# Reshaping a Minibinder Against a DUF86 Domain Protein, One Candidate at a Time

The target is a DUF86 domain-containing protein, and the sequence shown may be one domain of it. The binder is a minibinder of 68 residues. Every structure and every verdict on binding below is a computer prediction; nothing here has been measured.

Target sequence: MKDDKVYLNHILESIKFIEQYIQDITFEDFTLSNQTQDAVIRRIEIIGEATKKISNSTRDAYPNIPWKLIAGMRDMLIQKKHKGTVLLCQ

Starting design: MKIKKIIEAGEMKLDNGKSLFLAIVEDEDGDEYPVLAPVAKGFLDQFDDDDELIKYIEDNRNNFVIIL

Modelled complex:
Amino acid sequence: MKDDKVYLNHILESIKFIEQYIQDITFEDFTLSNQTQDAVIRRIEIIGEATKKISNSTRDAYPNIPWKLIAGMRDMLIQKKHKGTVLLCQ
Amino acid sequence: MKIKKIIEAGEMKLDNGKSLFLAIVEDEDGDEYPVLAPVAKGFLDQFDDDDELIKYIEDNRNNFVIIL
């Protein structure tokens, strides 16, 4: 419970940062901006890590967040950064 | 790249009428890749099945970040 609130706050804050990063950006702008991509990816990693720490009941309270998908993406993003290829997409 | 199937796809819905589209896709060799794009909220509602989504991504590849 107490730990869930801390991790939930990190998740909600990171979602707000993602919102700010992309609010005035097009598909094309996003694909051309490594800085914006890196910022969004970092927030996904934070969300995915924190997701693994919160209870199922807390996740159930926010059904609009794709919890399993985000956790899986965080794991893949860490793996790809280890290989040094994250910024070579397309 | 040729996408064989969608492993999982979803939207992280935001308060500004937008979403972050998130997906894990599998290519014909069985390798999996994260896919990201800023999209309008409800982006996935326009696709009846995974094959329509796959075609859209392949036809609009420059609008999606696929992390290799």

The starting design lays a four-stranded face across a largely greasy patch on the target's helices. On strand 1, the binder's E8 and M12 cover the target's L69, I15, I18 and I70, while L14 rests on E19 and I22. On strand 2, K18 uses its side chain to hydrogen-bond the backbone of the target's I22, Q23 and I25, and L20, L22 and I24 lie against I44, L69, I70, M73 and M76. Strand 3 adds E32, P34, L36, P38 and V39, which reach from the target's M76, L77 and K80 across to I22, F27 and F30. V65 and I67 on strand 4 close the far edge, over F30, T31, Q37, I41, L77 and K80.

Each candidate changes the working design, meaning the best one so far. A good exercise is to read the mutations in each heading, guess the outcome, and then read on.

## 1. M12Q and L22I

With M12Q on strand 1 and L22I on strand 2, the predicted association of this binder with the target seems to deteriorate, so the starting design remains the working design. M12 lies on the target's I15, I18 and I70; Q12 keeps I15 but otherwise moves to I65 and P66. I22 holds the target's L69 and M73 but loses I70. A likely reason is that glutamine's polar end suits this oily surface less well than methionine, though the two mutations cannot be separated.

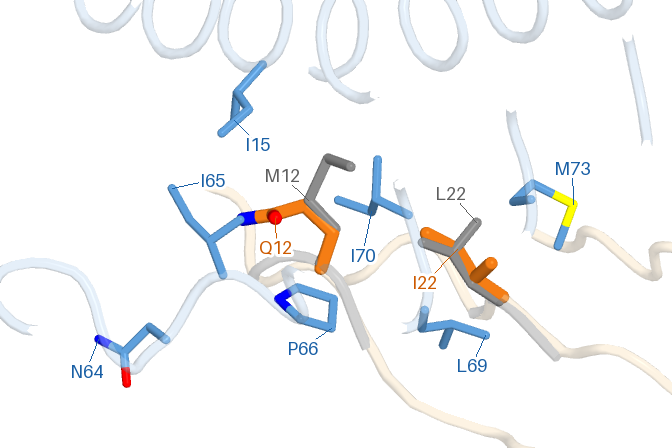
Close-up of M12Q and L22I beside the target's I15, N64, I65, P66, L69, I70 and M73, with the old side chains in gray, the new ones in orange and the target's residues in blue. Throughout, dashed lines are the polar contacts of just the one model drawn; the discussion ignores those that don't recur across predictions.

## 2. L14F and L36I

The L14F and L36I changes seem to help in the predictions, and both are carried forward into the working design. L14 touches the target's E19 and I22; F14 keeps those and adds I15 and I18. On strand 3, I36 keeps F30 and I41 but gives up I44 and M73. Nearby, D15 loses a backbone hydrogen bond to E19 and also its uneasy closeness to that like-charged residue. The larger aromatic ring at 14 probably covers more of the greasy surface, but L36I may contribute too.

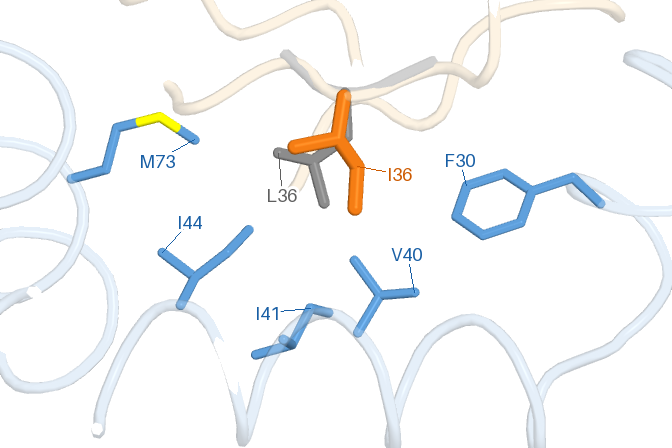
Close-up of L36I on strand 3, facing the target's F30, V40, I41, I44 and M73.

## 3. F14Y, E32R, N62Q and I67V

In terms of binding the target, F14Y, E32R, N62Q and I67V together presumably make the binder inferior to the working design, by prediction, and they are dropped. Y14 gains a side-chain hydrogen bond to the backbone of the target's I15 but loses its packing on I18. R32 no longer rests on M76, Q62 keeps its backbone hydrogen bond to T31, and V67 trades I41 for K80. One plausible cost is the smaller valine, which offers less greasy surface than isoleucine, but four mutations share this result.

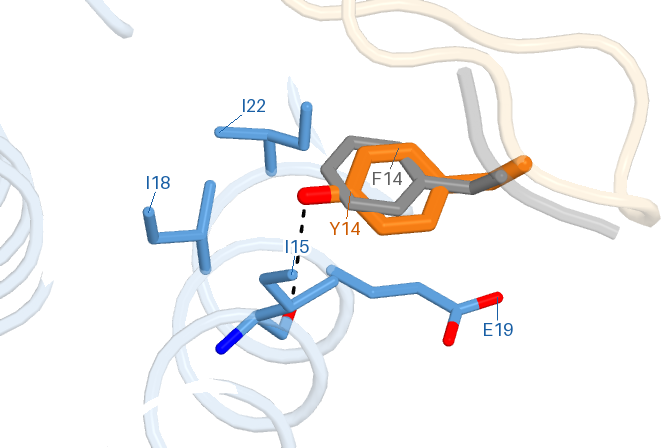
Close-up of F14Y beside the target's I15, I18, E19 and I22.

## 4. M12F, F14L, I36L and V39G

In the event of M12F, F14L, I36L and V39G, predicted affinity for the target will probably decrease, and by a large margin; the working design stands. F12 spreads over the target's I15, I47, I65, P66 and I70, but loses I18. L14 gives up I15 and I18 and returns to E19 and I22. L36 exchanges F30 and I41 for M73, and G39 hardly meets F27. Glycine has no side chain to offer F27, which may be part of the loss. K18 also drops its hydrogen bond to the backbone of Q23.

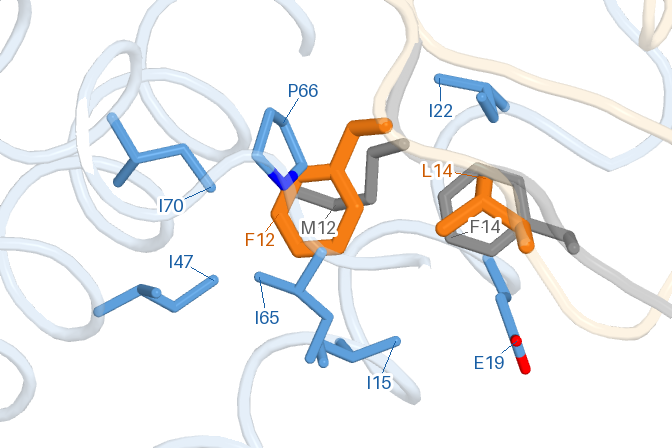
Close-up of M12F and F14L around the target's I15, E19, I22, I47, I65, P66 and I70.

## 5. K18A, A23L, V65I and L68F

With K18A, A23L, V65I and L68F, the predicted association of this binder with the target seems to deteriorate sharply, and none of the four is kept. K18's side chain holds the backbone of the target's I22, Q23 and I25; A18 merely rests on I22. I65 keeps all of V65's neighbors, F68 finds L87, and L23 makes only slight contact with M73. Alanine cannot make the lysine's hydrogen bonds, which is the clearest candidate for the loss, though the other mutations may matter as well.

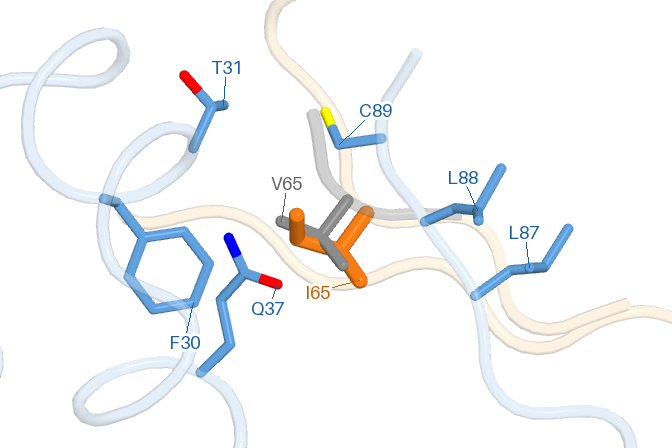
Close-up of V65I near the target's F30, T31, Q37, L87, L88 and C89.

## 6. E8D and M12A

The E8D and M12A changes seem to hurt in the predictions, so the working design keeps E8 and M12. D8 still packs against the target's L69, as E8 does. The larger difference is at 12: methionine covers I15, I18 and I70, while A12 only grazes N64 and P66. The short alanine probably leaves part of the greasy surface uncovered. The shorter acid at 8 cannot be ruled out as a contributor.

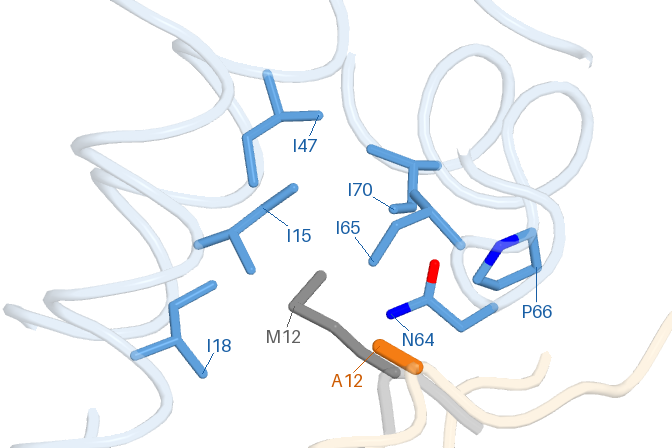
Close-up of M12A beside the target's I15, I18, I47, N64, I65, P66 and I70.

## 7. A23I and N63Y

In terms of binding the target, A23I and N63Y presumably make the binder inferior to the working design, by prediction, and both are set aside. N63, in the loop before strand 4, packs on the target's F27; Y63 keeps F27 and adds E28. I23 scarcely meets M73, much as A23 does. D15 even gains a backbone hydrogen bond to E19, and P34 gains M73. On paper the interface grows, so the contacts do not explain this result.

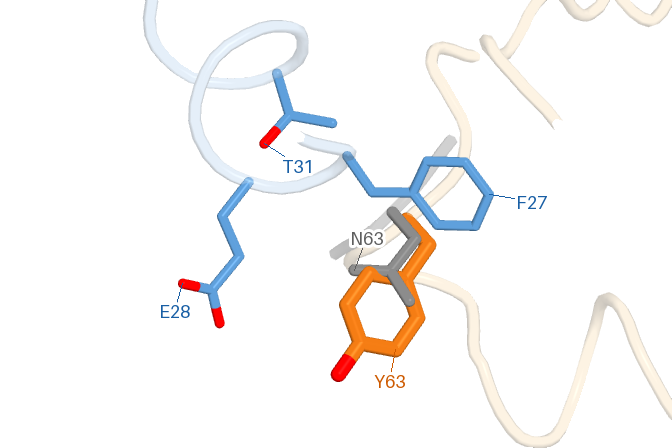
Close-up of N63Y near the target's F27, E28 and T31.

## 8. F14R and K18E

In the event of F14R and K18E, predicted affinity for the target will probably decrease, and by a large margin; the working design is unchanged. F14 lies over the target's I15, I18, E19 and I22, and K18 hydrogen-bonds the backbone of I22, Q23 and I25. For this candidate the modelled placement is too uncertain to read new contacts from. Two charge changes at the center of the site are a reasonable suspect: R14 puts a charge where a greasy ring sat, and E18 reverses the lysine's charge.

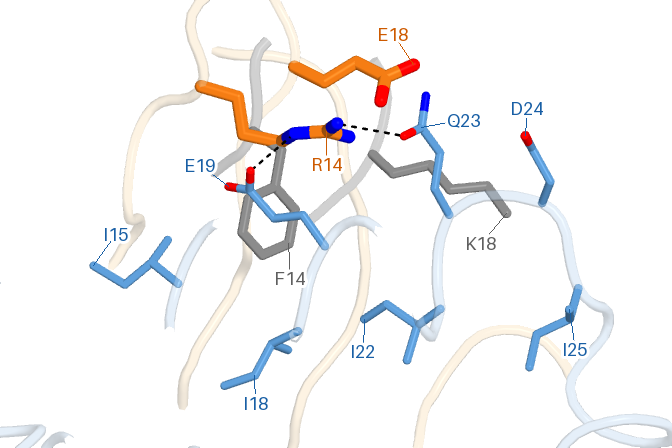
Close-up of F14R and K18E around the target's I15, I18, E19, I22, Q23, D24 and I25.

## 9. E8I and G10K

With E8I and G10K, the predicted association of this binder with the target seems to deteriorate sharply, and the working design keeps E8 and G10. I8 still packs on the target's L69. K10, replacing a glycine that only grazes L69, now lies against both P66 and L69. M12 meanwhile swaps I18 for P66, and I36 picks up M73. Neither mutated residue loses a contact, so the contact list accounts poorly for so large a drop.

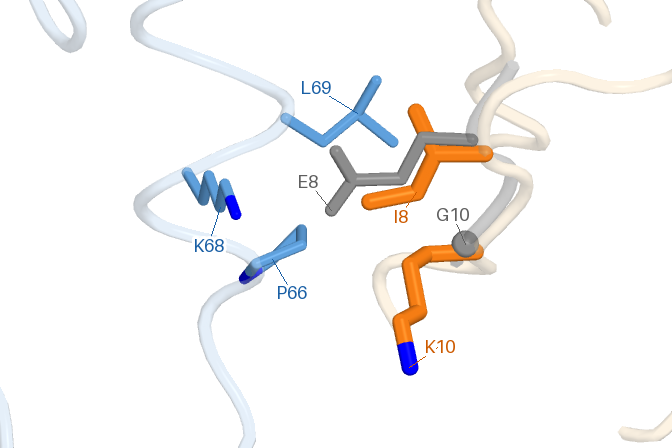
Close-up of E8I and G10K beside the target's P66, K68 and L69.

## 10. P38A and L68N

The P38A and L68N changes seem to help in the predictions, and both join the working design. P38 packs on the target's I22, F27 and F30; A38 keeps I22 and F30, while the binder's F64 now reaches F27. N68 only skims K80, just as L68 does. L22 gains I44, but K18 is left with one backbone hydrogen bond, to I25, and M12 loses I70. With contacts both won and lost, the reason for the gain is not evident, and the two mutations are not separated.

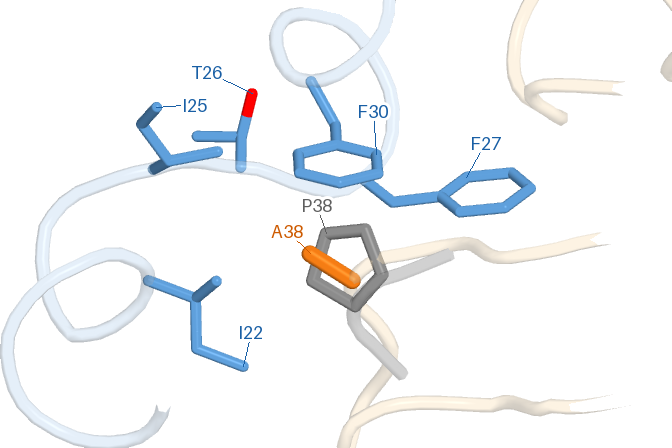
Close-up of P38A beside the target's I22, I25, T26, F27 and F30.

## 11. E8R, F14L, E32Y and V65T

In terms of binding the target, E8R, F14L, E32Y and V65T presumably make the binder far inferior to the working design, by prediction, and all four are dropped. In the working design, E8 rests on the target's L69, F14 on I15, I18, E19 and I22, E32 on M76, and V65 on F30, T31 and Q37. The candidate has no placement reliable enough to show what replaces these contacts. T65 is more polar than valine, and L14 lacks the aromatic ring, so either may weaken the greasy packing; no single culprit can be named.

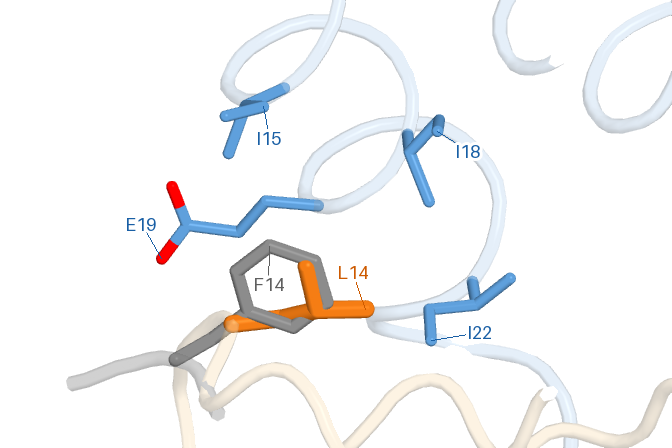
Close-up of F14L, laid onto the earlier design's pose, with the target's I15, I18, E19 and I22.

## 12. L22Y and N63K

In the event of L22Y and N63K, predicted affinity for the target will probably decrease, and by a large margin; L22 and N63 stay. K63 keeps the target's F27 and E28 and adds a salt bridge with E28, an attraction between opposite charges. Y22 holds L69 and M73 but loses I44. Around it, M12 lets go of I18, and I24 of L69 and G72. Tyrosine's polar hydroxyl may sit poorly in this greasy region, and the new salt bridge does not make up for the overall loss.

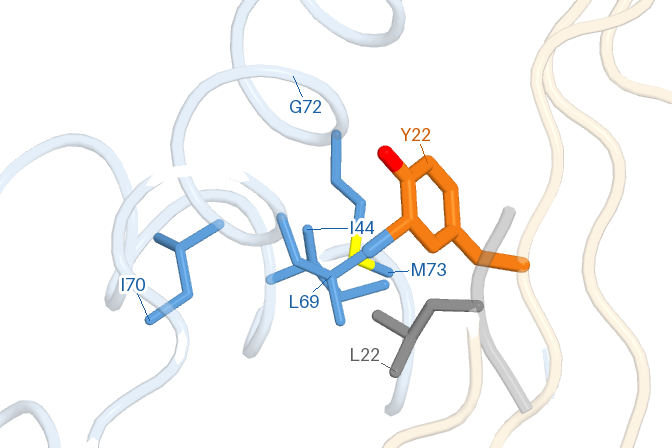
Close-up of L22Y beside the target's I44, L69, I70, G72 and M73.

## 13. E8K, L22W, P34L and V65M

With E8K, L22W, P34L and V65M, the predicted association of this binder with the target seems to deteriorate sharply, and the working design is retained. Before the change, E8 packs on the target's L69, L22 on I44, L69 and M73, P34 on M76 and K80, and V65 on F30, T31 and Q37. Afterward, the model cannot settle on a trustworthy placement, so there are no new contacts to compare. Tryptophan is much larger than leucine and may crowd position 22, but any of the four could be responsible.

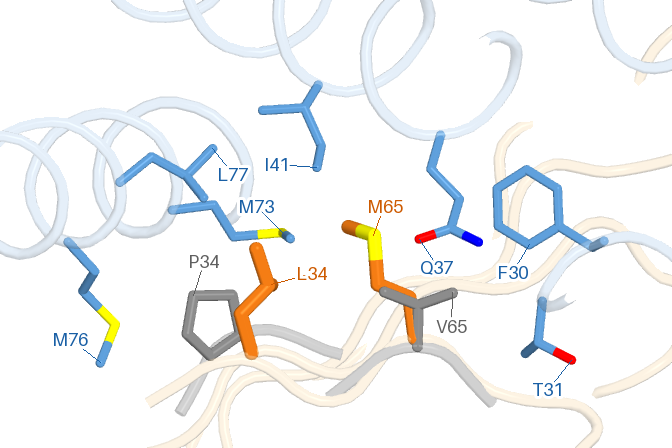
Close-up of P34L and V65M, laid onto the earlier design's pose, with the target's F30, T31, Q37, I41, M73, M76 and L77.

## 14. M12F, L22F, I36S and A38P

The M12F, L22F, I36S and A38P changes seem to hurt badly in the predictions, and none is kept. F12 leaves the target's I15 and I18 for P66, L69, I70 and M73. F22 loses L69, S36 barely reaches F30 and no longer packs on I41, and P38 regains F27 alongside I22 and F30. L20 also loses V40 and I44. Serine is small and polar, a probable weak point against F30 and I41, though the result belongs to the whole set.

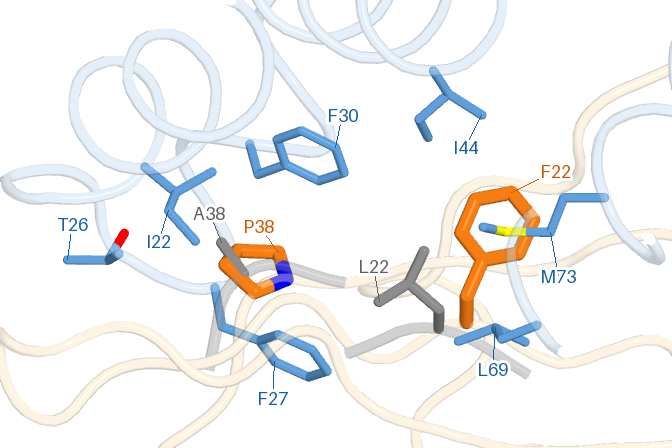
Close-up of A38P and L22F around the target's I22, T26, F27, F30, I44, L69 and M73.

## 15. K18R, E32K, V39F and N63L

In terms of binding the target, K18R, E32K, V39F and N63L presumably make the binder superior to the working design, by prediction, and all four are carried forward. K18 hydrogen-bonds only the backbone of the target's I25; R18's side chain reaches the backbone of I22, Q23 and I25 and packs on I22 and F27. K32 skims M76 and K80, F39 stays on F27, and L63 stays on F27 and E28. M12 regains I70, and N62 gains a hydrogen bond to E28. Arginine's richer hydrogen bonding is a likely contributor, but its share is not isolated.

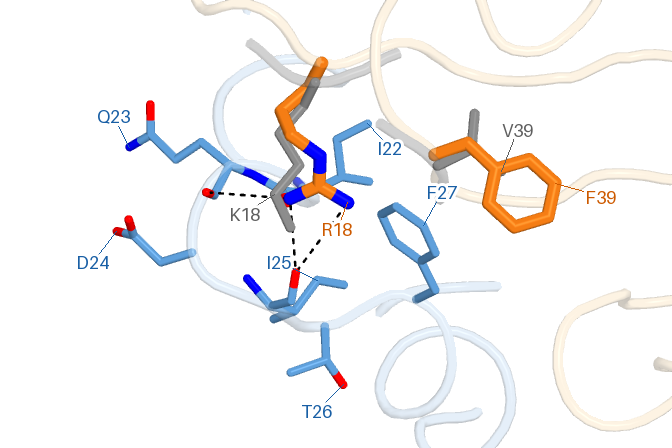
Close-up of K18R and V39F beside the target's I22, Q23, D24, I25, T26 and F27.

## 16. L22P, Y33W, A38Q and L63Y

In the event of L22P, Y33W, A38Q and L63Y, predicted affinity for the target will probably decrease, and by a large margin; the working design stands. The whole binder shifts on the target. P22 loses I44, W33 reaches K83, Q38 only brushes I22, L88 and C89, and Y63 only brushes F27 and C89. M12 loses I18, and R18 its hydrogen bond to the backbone of I25. Glutamine at 38 places a polar group where a small greasy one sat, a possible cause among several.

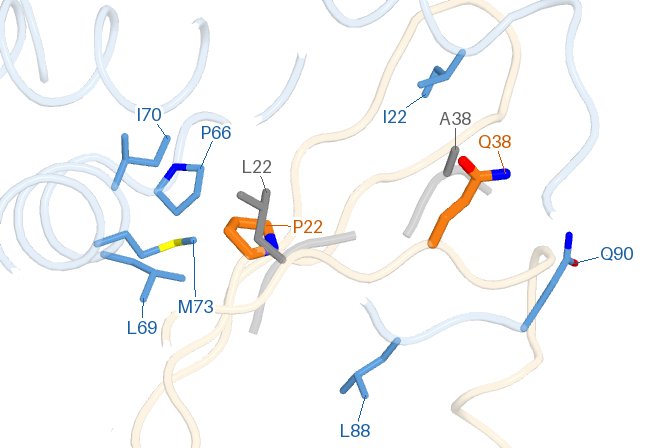
Close-up of L22P and A38Q near the target's I22, P66, L69, I70, M73, L88 and Q90.

## 17. A9L, K13R, K32Y and A40G

With A9L, K13R, K32Y and A40G, the predicted association of this binder with the target seems to deteriorate sharply, and the working design keeps its residues. Y32 packs on the target's M76 and makes a backbone hydrogen bond to K80, where K32 only skims both. L9 still just grazes L69, G40 just grazes F27, and R13 has no steady partner. P34 gains L77, while L22 loses I44. The visible gains outnumber the losses, so the contacts leave the drop unexplained.

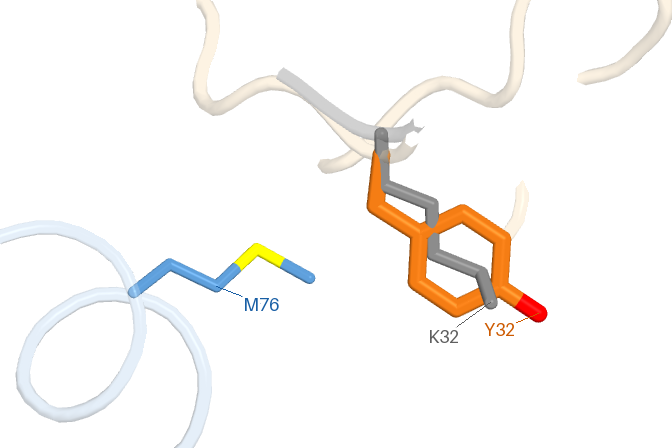
Close-up of K32Y beside the target's M76.

## The final design

The best design overall is the candidate from trial 15. It carries L14F, K18R, E32K, L36I, P38A, V39F, N63L and L68N, and it is predicted to bind far better than the start, with a confidently modelled interface.

Final design: MKIKKIIEAGEMKFDNGRSLFLAIVEDEDGDKYPVIAAFAKGFLDQFDDDDELIKYIEDNRNLFVIIN

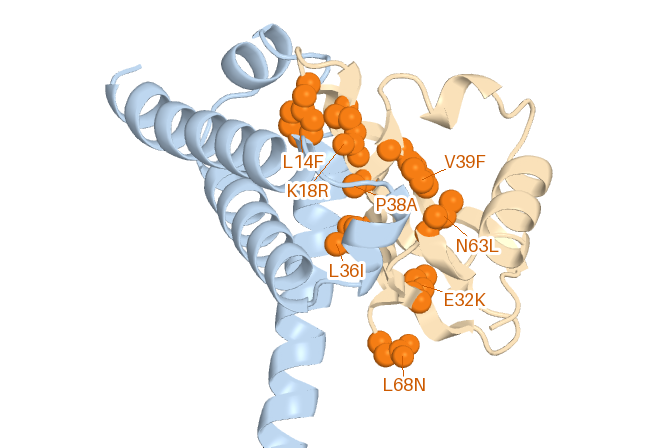
The whole final complex, with the target in pale blue, the binder in pale orange, and the side chains that differ from the start as orange spheres.

## What this target wants from a binder

The predictions favor a greasy center with a well-placed hydrogen-bonding side chain beside it. On strand 1, they favor methionine at 12, over the target's I15, I18 and I70; glutamine, alanine and phenylalanine all appear in losing sets. Position 14 favors phenylalanine, since sets with tyrosine, leucine or arginine there fall behind. E8 is best left alone, although its contact with L69 does not show why.

On strand 2, position 18 wants a long, positively charged side chain that can hydrogen-bond the backbone of the target's I22, Q23 and I25. Arginine appears in the best set, while alanine and glutamate appear in sets that fall far behind. Position 22 favors leucine, against I44, L69 and M73: isoleucine, phenylalanine, tyrosine, tryptophan and proline all sit in losing sets.

On strand 3, isoleucine at 36 suits F30 and I41, and small alanine at 38 suits I22 and F30. Phenylalanine at 39 is compatible with F27, whereas glycine gives up that contact. On strand 4, valine at 65 outlasts isoleucine, threonine and methionine. Leucine at 63 belongs to the best set, while tyrosine and lysine there do not, even with added contacts to E28.

What to avoid, then, is charge or extra polarity in the greasy center, and trust in contact counts alone. Most of these mutations were tried in company, so each preference is a lead to test one change at a time.